A tyrosine on a β-strand marks this site, where the strand runs alongside a short helix of the target. The target is a TonB C-terminal domain-containing protein from a Gemmatimonadota bacterium, possibly just one domain of it, and the binder is a 93-residue minibinder. Every structure and binding effect described here is computed, and none has been measured.

Target sequence: MAVGSTALARPPFDVEEALVLRAQDRPPEAVDHAPLQRRFSSAIEAGLLPPSGERALVAWLLINRDGVVADVRVEKESGDPNFDEVFREGISLSLFRPAERIAAESPSAAPLCVEPPCAEPVSVWMEYPYTITWSKTEPRGPDGSVSGDRG

Starting binder: RSVDEIEIPGNPEGIIFVYLTKDGDVIEIDNGRHDETTEALREAFEELRDNFIELLEKKDLEEVKREIAEMIVDFFKKKDLDMLRVIIIFEED

Here is the predicted structure of the unmutated complex.
Amino acid sequence: MAVGSTALARPPFDVEEALVLRAQDRPPEAVDHAPLQRRFSSAIEAGLLPPSGERALVAWLLINRDGVVADVRVEKESGDPNFDEVFREGISLSLFRPAERIAAESPSAAPLCVEPPCAEPVSVWMEYPYTITWSKTEPRGPDGSVSGDRG
Amino acid sequence: RSVDEIEIPGNPEGIIFVYLTKDGDVIEIDNGRHDETTEALREAFEELRDNFIELLEKKDLEEVKREIAEMIVDFFKKKDLDMLRVIIIFEED
């Protein structure tokens, strides 16, 4: 309860009120994290990240009306700048279903709303505490023993 | 690249993407929806991970997918929790 104030958290930086998620909004939903996964897989193969690990960061994402991530602000860094950069690149290519906001509770907002309550996509800032866990399972050798990395 | 996947239906607010290869490599991406159901899913994957890796090495892929889904559903049933939506993506080398 004491940390329950993080529900509908506001960005810690100056933003327009229209870009702040409201209680009645349908929040965005991640649709595809394959670009993020591919960037991490490439970084692990290149040796930029260790073969296994777990890192977390907290980021504010501006998810626009098309579901595209238009801005990324890392609020709490992971502690590894390579991880943070891979995250920034991958999350910028990921796709979300955008937030939806009821334009009006009444059809008087315009003839655009044929069957109230009408919802339309909106741009919002979202706070996401991403945790990414990755592991490379050690291959089992022909003799049945676990083969360690002896690079 | 082959994209075989399992979607385990459940509460849509708790979506976790898990990318598995046949070598047992795992990338788990959790965007933290901050509820107990999502955390329970993370616990299930951590507790059952070695079982999943062994299954991926030894069985027909279709049967492996069913067994993985059943183990996750059983885990949630034992905890008396609503099932989360989980998408498991299998990658081939």

That tyrosine is the target's Tyr130. In the starting model, the binder's third strand, Gly24 to Asp30, pairs with the target's strand through backbone hydrogen bonds, while Ile27 and Ile29 face the target's helix. Each variant is made from the best design so far, the working design, and compared with it.

## Position 42

Q: What does R42S do in the binder's first helix?

A: It is predicted to improve binding by a large margin. Arg42 forms a salt bridge with the target's Glu54, whereas Ser42 merely grazes the target's Thr133. Giving up a salt bridge sounds costly, but an exposed ion pair competes with water and restrains a flexible side chain. The smaller serine may let the partners settle together more easily, although the contacts alone do not explain the gain. R42S enters the working design.

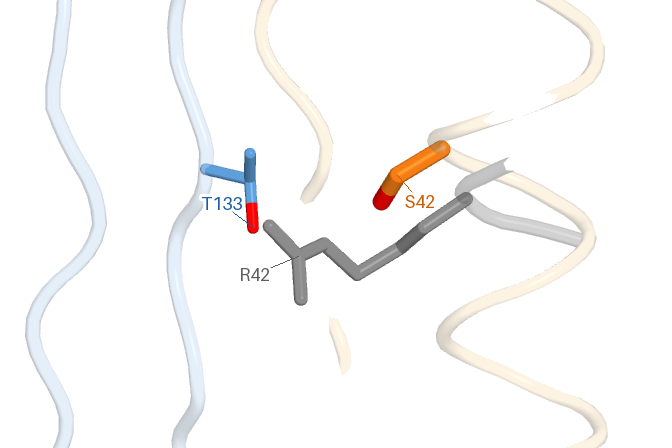
R42S near the target's Thr133, with the old binder laid onto the new pose, the old side chain in gray, the new one in orange and target residues in blue. The close-ups each come from a single predicted structure, whose polar contacts are dashed; a bond that most other predictions lack is treated as absent in the text.

## Position 28

Q: How does E28M, in the pairing strand, fare?

A: The variant scores below the working design. Met28 keeps the glutamate's backbone pairing with the target's Thr133 and adds side-chain packing against it. The binder's Ile53 also gains contact with the target's Thr137, but a hydrogen bond to that threonine from the binder's Arg49, present in the working design, disappears. The extra nonpolar contact apparently does not pay for what is lost, and Glu28 stays.

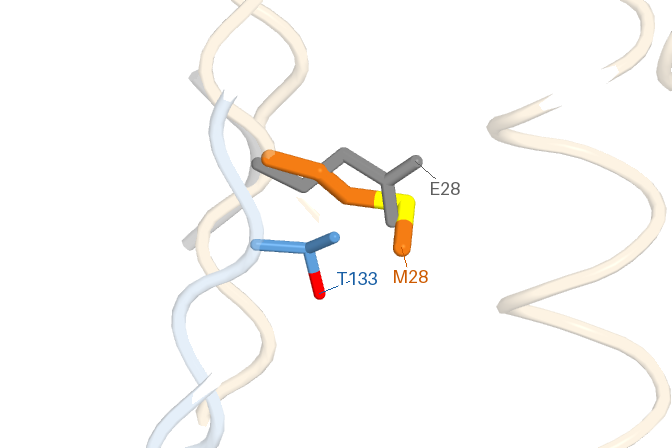
E28M beside the target's Thr133.

## Position 31

Q: What follows from N31H, in the loop just past that strand?

A: It is far inferior by the score. Asn31 rests against the target's Tyr128 and Tyr130 and hydrogen-bonds to Tyr130. His31 still touches both rings and also reaches the target's Ala30 and Phe96, while the binder's Asp30 gains packing on the target's Thr131. The hydrogen bond, however, is gone. A compact amide probably fits this aromatic patch better than a bulkier ring, so Asn31 is retained.

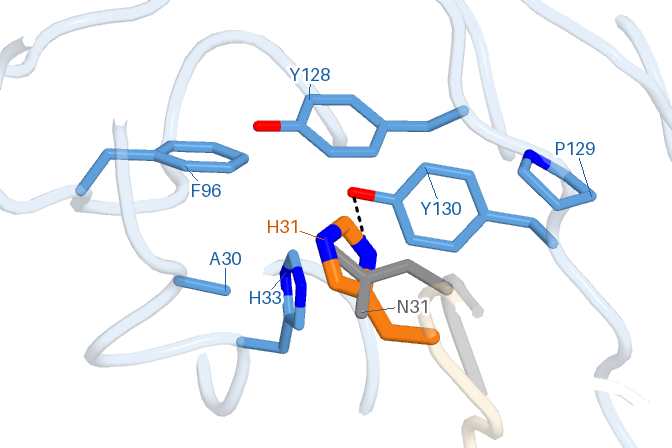
N31H among the target's Ala30, Phe96, Tyr128 and Tyr130.

## Position 30

Q: Threonine generally suits β-strands, so what does D30T bring?

A: The substitution is predicted to impair binding. Both residues pair with the target's Thr131 through the backbone. In the variant, the binder's Asn31 gains contact with the target's Ala30, and its Gly32 forms a backbone hydrogen bond with the target's Pro129, while the bond from binder Arg49 to target Thr137 is lost. This trade gives no clear reason for the decline. Asp30 remains.

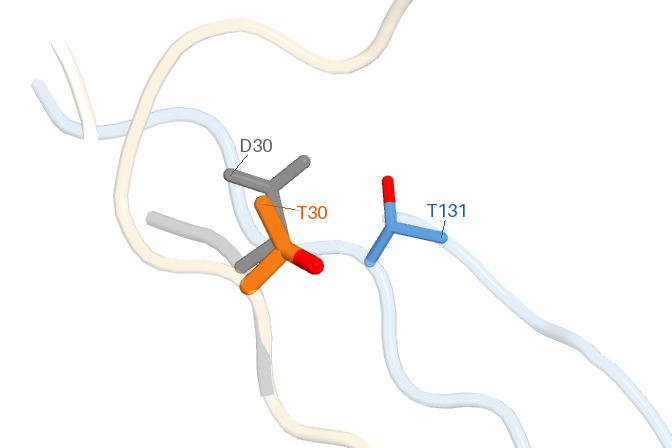
D30T opposite the target's Thr131.

## Positions 11, 13 and 17

Q: What happens when N11G, E13Y and F17R are combined?

A: The variant underperforms severely in silico, and no reliable bound arrangement emerges. In the working design, the loop residues Asn11 and Glu13 make no lasting contact with the target, while Phe17, in the second strand, lies against the target's Ala30, Val31 and His33. A charged arginine is a plausible misfit on that largely nonpolar patch, but the substitutions cannot be judged separately here. None is kept.

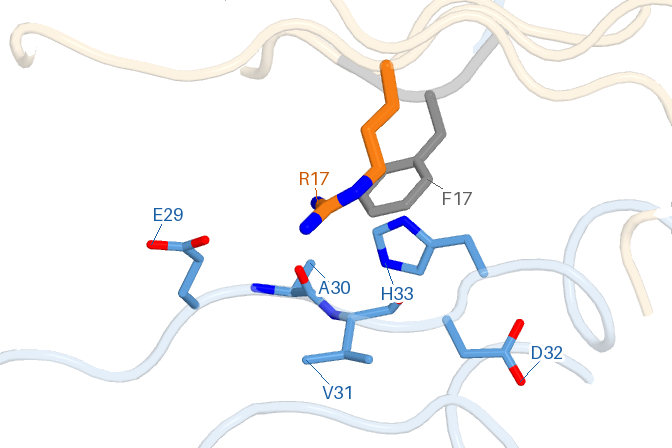
F17R near the target's Ala30, Val31 and His33, with the variant laid onto the earlier design's pose.

## Position 13

Q: And E13Y by itself?

A: It scores far below the working design. Neither glutamate nor tyrosine holds a steady contact with the target, and the one interface change is the loss of the hydrogen bond from binder Arg49 to target Thr137. That hardly explains so large a drop; perhaps this loop prefers a small or acidic side chain. The previous result therefore cannot be pinned on F17R alone. E13Y is discarded.

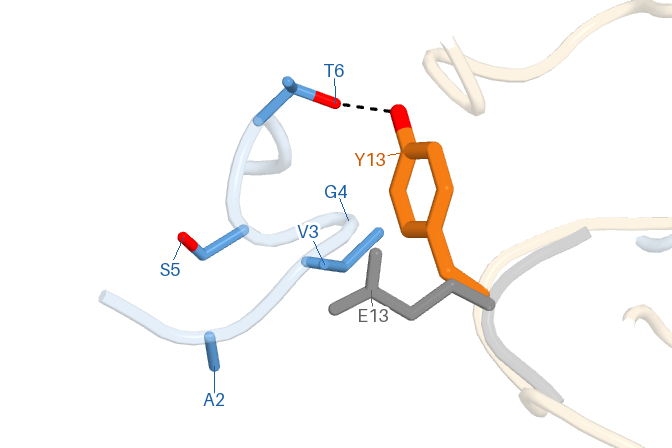
E13Y with the target's N-terminal residues Ala2 to Thr6.

## Positions 23, 25 and 32

Q: How do D23E, D25R and G32H, in and around the pairing strand, behave together?

A: They are predicted to impair binding greatly, and the model cannot place the binder with confidence. Beforehand, Asp23 only brushes the target's Thr137, and Gly32 its Pro129. Asp25 does more, lying against the target's Lys136 and hydrogen-bonding to the backbone of Thr137. Arginine would put a positive charge beside that lysine, and histidine would restrict a flexible glycine loop. Either could contribute, and the set is dropped.

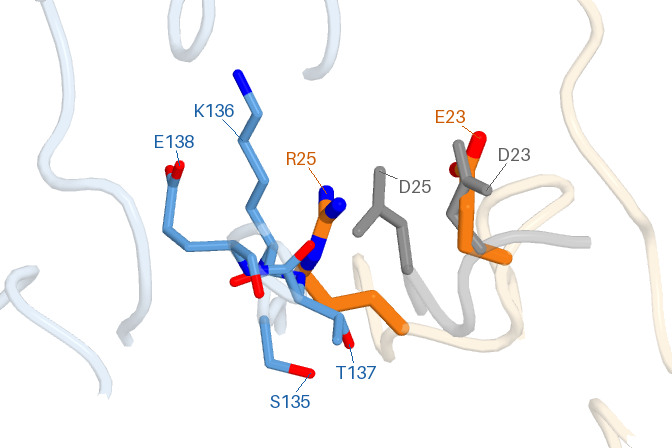
D25R and D23E near the target's Ser135, Lys136 and Thr137, with the variant laid onto the earlier design's pose.

## Positions 25, 32 and 57

Q: What if D25R and G32H come with E57K instead?

A: This variant is also far inferior by the score, again without a trustworthy pose. Glu57, in the binder's first helix, has no persistent target contact to lose. Suspicion falls on the shared substitutions, which replace Asp25 beside the target's Lys136 and Gly32 beside its Pro129, though neither is isolated. The working design is unchanged.

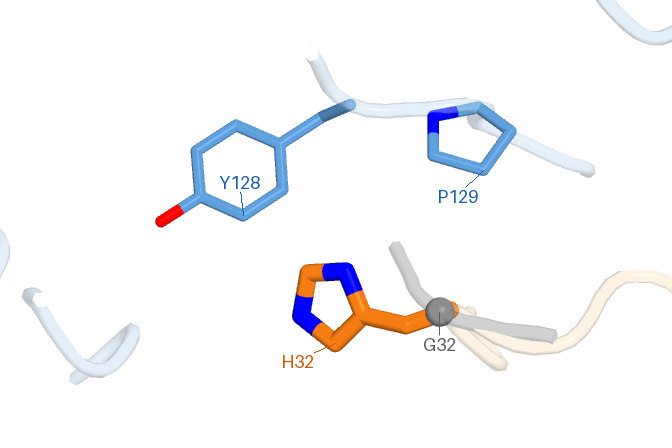
G32H near the target's Tyr128 and Pro129, with the variant laid onto the earlier design's pose.

## Position 29

Q: What comes of I29L, which exchanges one isomer for another in the pairing strand?

A: Predicted binding is greatly impaired. Leu29 touches the same target residues as Ile29: His33, Leu36, Gln37, Tyr130 and Ile132. Yet the binder's Asn31 loses its packing on the target's Tyr128 and its hydrogen bond to Tyr130, and the binder's Asp23 ends up near the like-charged Glu45 of the target. Isoleucine branches closer to the backbone and favors strands, so its shape may set the position of its neighbors. Ile29 stays.

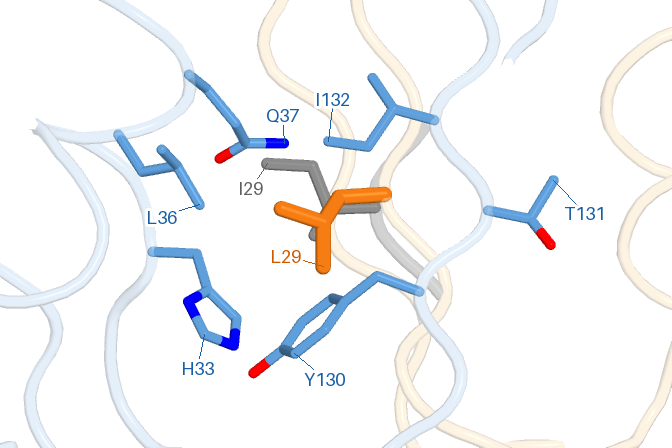
I29L among the target's His33, Leu36, Gln37, Tyr130 and Ile132.

## Position 25

Q: What is the effect of D25Q alone?

A: It underperforms by a wide margin in silico. Gln25 hydrogen-bonds to the target's Ser41, giving up the aspartate's contacts with Lys136 and the Thr137 backbone. The binder's Gly24 gains backbone pairing with the target's Thr137, but its Asp23 comes close to the target's negative Glu45. A short, acidic side chain seems better suited to holding the end of the target's strand beside a lysine. Asp25 is retained.

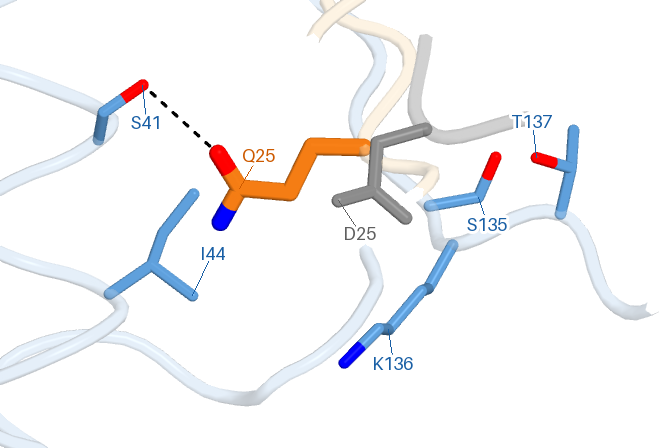
D25Q with the target's Ser41, Ile44, Lys136 and Thr137.

## Position 91

Q: How does E91S, near the binder's C-terminus, compare?

A: It is inferior by the score. In the working design Glu91 makes only glancing contact with the target's Gln37, and Ser91 does the same. The hydrogen bond from binder Arg49 to target Thr137 vanishes once more, but it does so after several unrelated substitutions and may simply be fragile. The cause is unclear, and Glu91 remains.

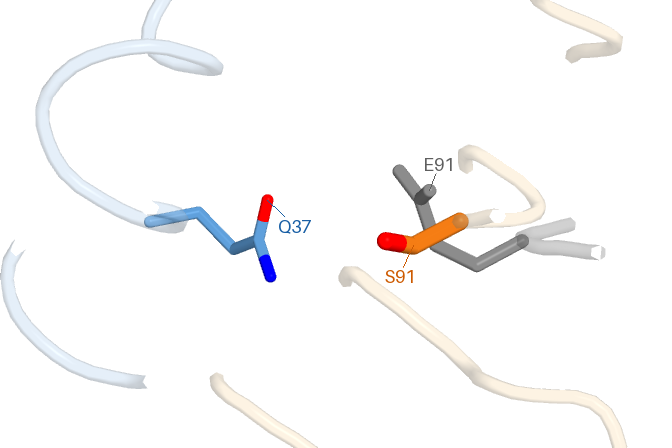
E91S near the target's Gln37.

## Position 27

Q: What does I27Q do in the middle of the pairing strand?

A: The variant scores far below the working design and yields no dependable pose. Ile27 nestles against Gln37, Phe40 and Ser41 on the target's helix. Glutamine would bring a polar amide into this sheltered spot, probably shedding water without finding replacement partners, and it lacks isoleucine's strand-favoring branch. Ile27 is kept.

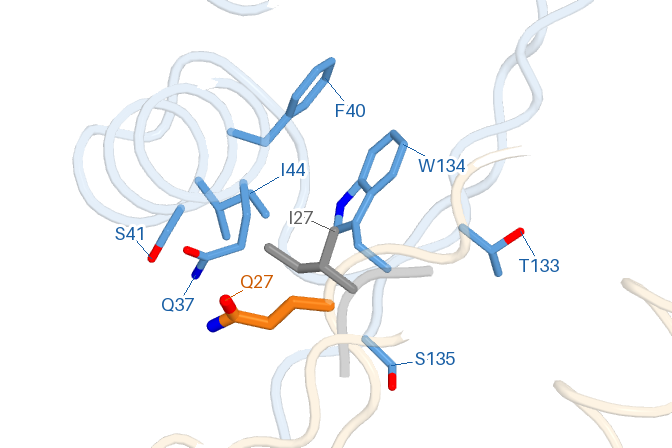
I27Q near the target's Gln37, Phe40, Ser41 and Ile44, with the variant laid onto the earlier design's pose.

## Positions 13, 25 and 44

Q: What results from E13Y, D25R and A44L together?

A: The combination is predicted to impair binding sharply. The binder's positions 13 and 44 lack steady target contacts before and after. Arg25 leans on the target's Ser41 and forms a salt bridge with its Glu45, but sits near the positive Lys136 and lacks the aspartate's bond to the Thr137 backbone. That threonine gains backbone pairing with the binder's Gly24 and loses its bond to Arg49. Since E13Y alone causes a large drop, the arginine's share is uncertain. Nothing is carried forward.

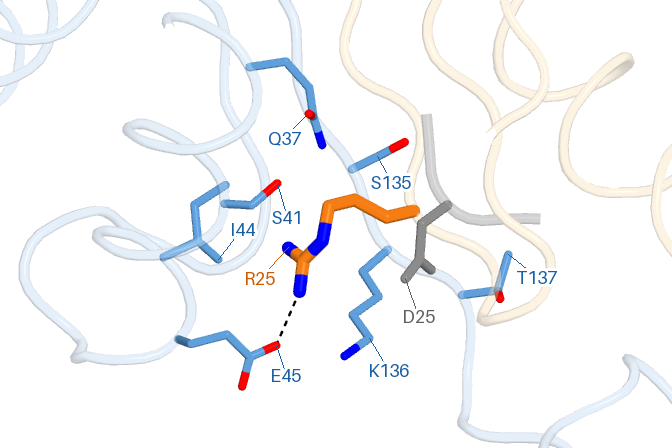
D25R with the target's Ser41, Glu45, Lys136 and Thr137.

## Position 24

Q: How does G24L, at the start of the pairing strand, turn out?

A: It underperforms badly in silico, with no convincing placement on the target. Gly24 hydrogen-bonds through its backbone to the target's Thr137. Leucine has the same backbone groups, so the likely trouble is its bulk or its difficulty adopting backbone angles open to glycine. Gly24 stays.

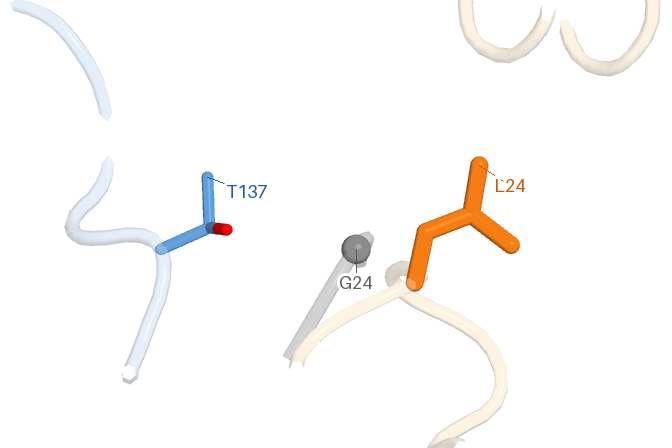
G24L near the target's Thr137, with the variant laid onto the earlier design's pose.

## Positions 15, 25 and 30

Q: What about I15P, D25N and D30T as a group?

A: The variant is far inferior by the score, and its pose is unresolved. In the working design, Ile15 lies against the target's Glu29, Asp25 engages its Lys136 and Thr137, and Asp30 pairs with its Thr131. Proline constrains the backbone, asparagine removes the charge beside the lysine, and D30T already scores lower alone. The blame cannot be divided, and all three are set aside.

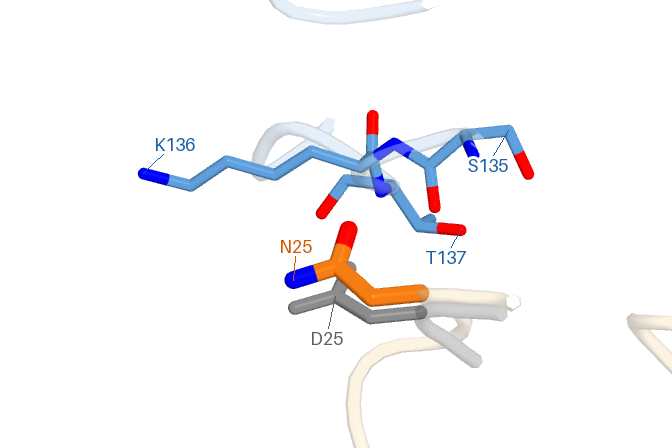
D25N near the target's Ser135, Lys136 and Thr137, with the variant laid onto the earlier design's pose.

## Positions 13, 23 and 57

Q: How does the combination of E13D, D23E and E57K compare?

A: It outperforms the working design in silico. Asp13 and Lys57, like the glutamates they replace, have no steady target contact. Where Asp23 only skims the target's Thr137, Glu23 hydrogen-bonds to it through its own backbone, perhaps because the loop sits a little differently. No single substitution can take the credit, and all three join the working design. D23E and E57K also appear in low-scoring variants above, which shows how a group can obscure its members' effects.

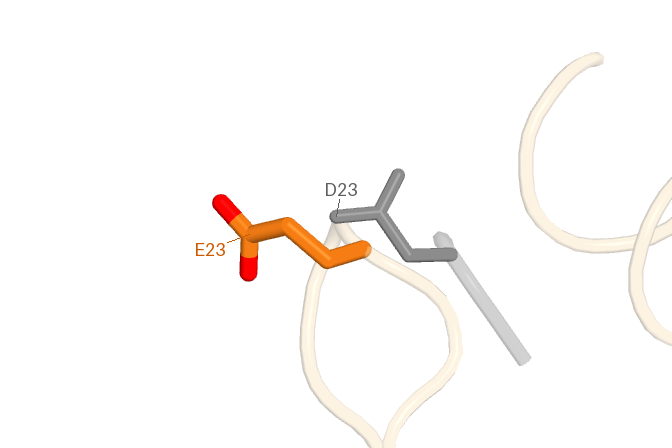
Close-up of D23E, with no target residue near enough to be drawn.

## The resulting design

The best design overall carries E13D, D23E, R42S and E57K. It scores far above the starting binder, and its interface is predicted with confidence.

Final binder: RSVDEIEIPGNPDGIIFVYLTKEGDVIEIDNGRHDETTEALSEAFEELRDNFIELLKKKDLEEVKREIAEMIVDFFKKKDLDMLRVIIIFEED

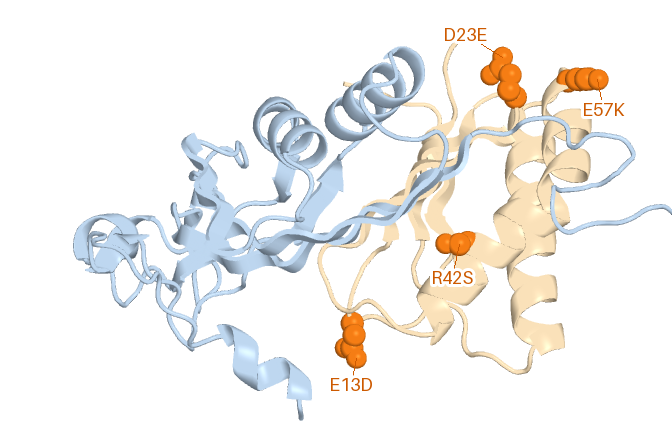
The whole final complex, with the target in pale blue, the binder in pale orange and the side chains that differ from the start as orange spheres.

## What this target wants

The predictions favor a binder that extends the target's sheet, with Val26, Glu28 and Asp30 pairing through the backbone with the target's Ser135, Thr133 and Thr131. That strand does best with branched, nonpolar isoleucines at 27 and 29, facing the target's helix. At one end, the models prefer glycine at 24 and a short, acidic aspartate at 25, by the target's Lys136 and Thr137. At the other, they prefer a compact asparagine at 31, against the target's Tyr128 and Tyr130. The binder's Phe17 and Tyr19 add aromatic packing, though neither is tested alone.

Away from the strand, the predictions favor serine over arginine at 42 and an acidic residue over tyrosine at 13. They argue against bulk at 24 or 31, a polar side chain at 27, leucine at 29 and glutamine at 25. They also warn against choosing a substitution just because it adds contacts, since several variants gain contacts here and still score lower.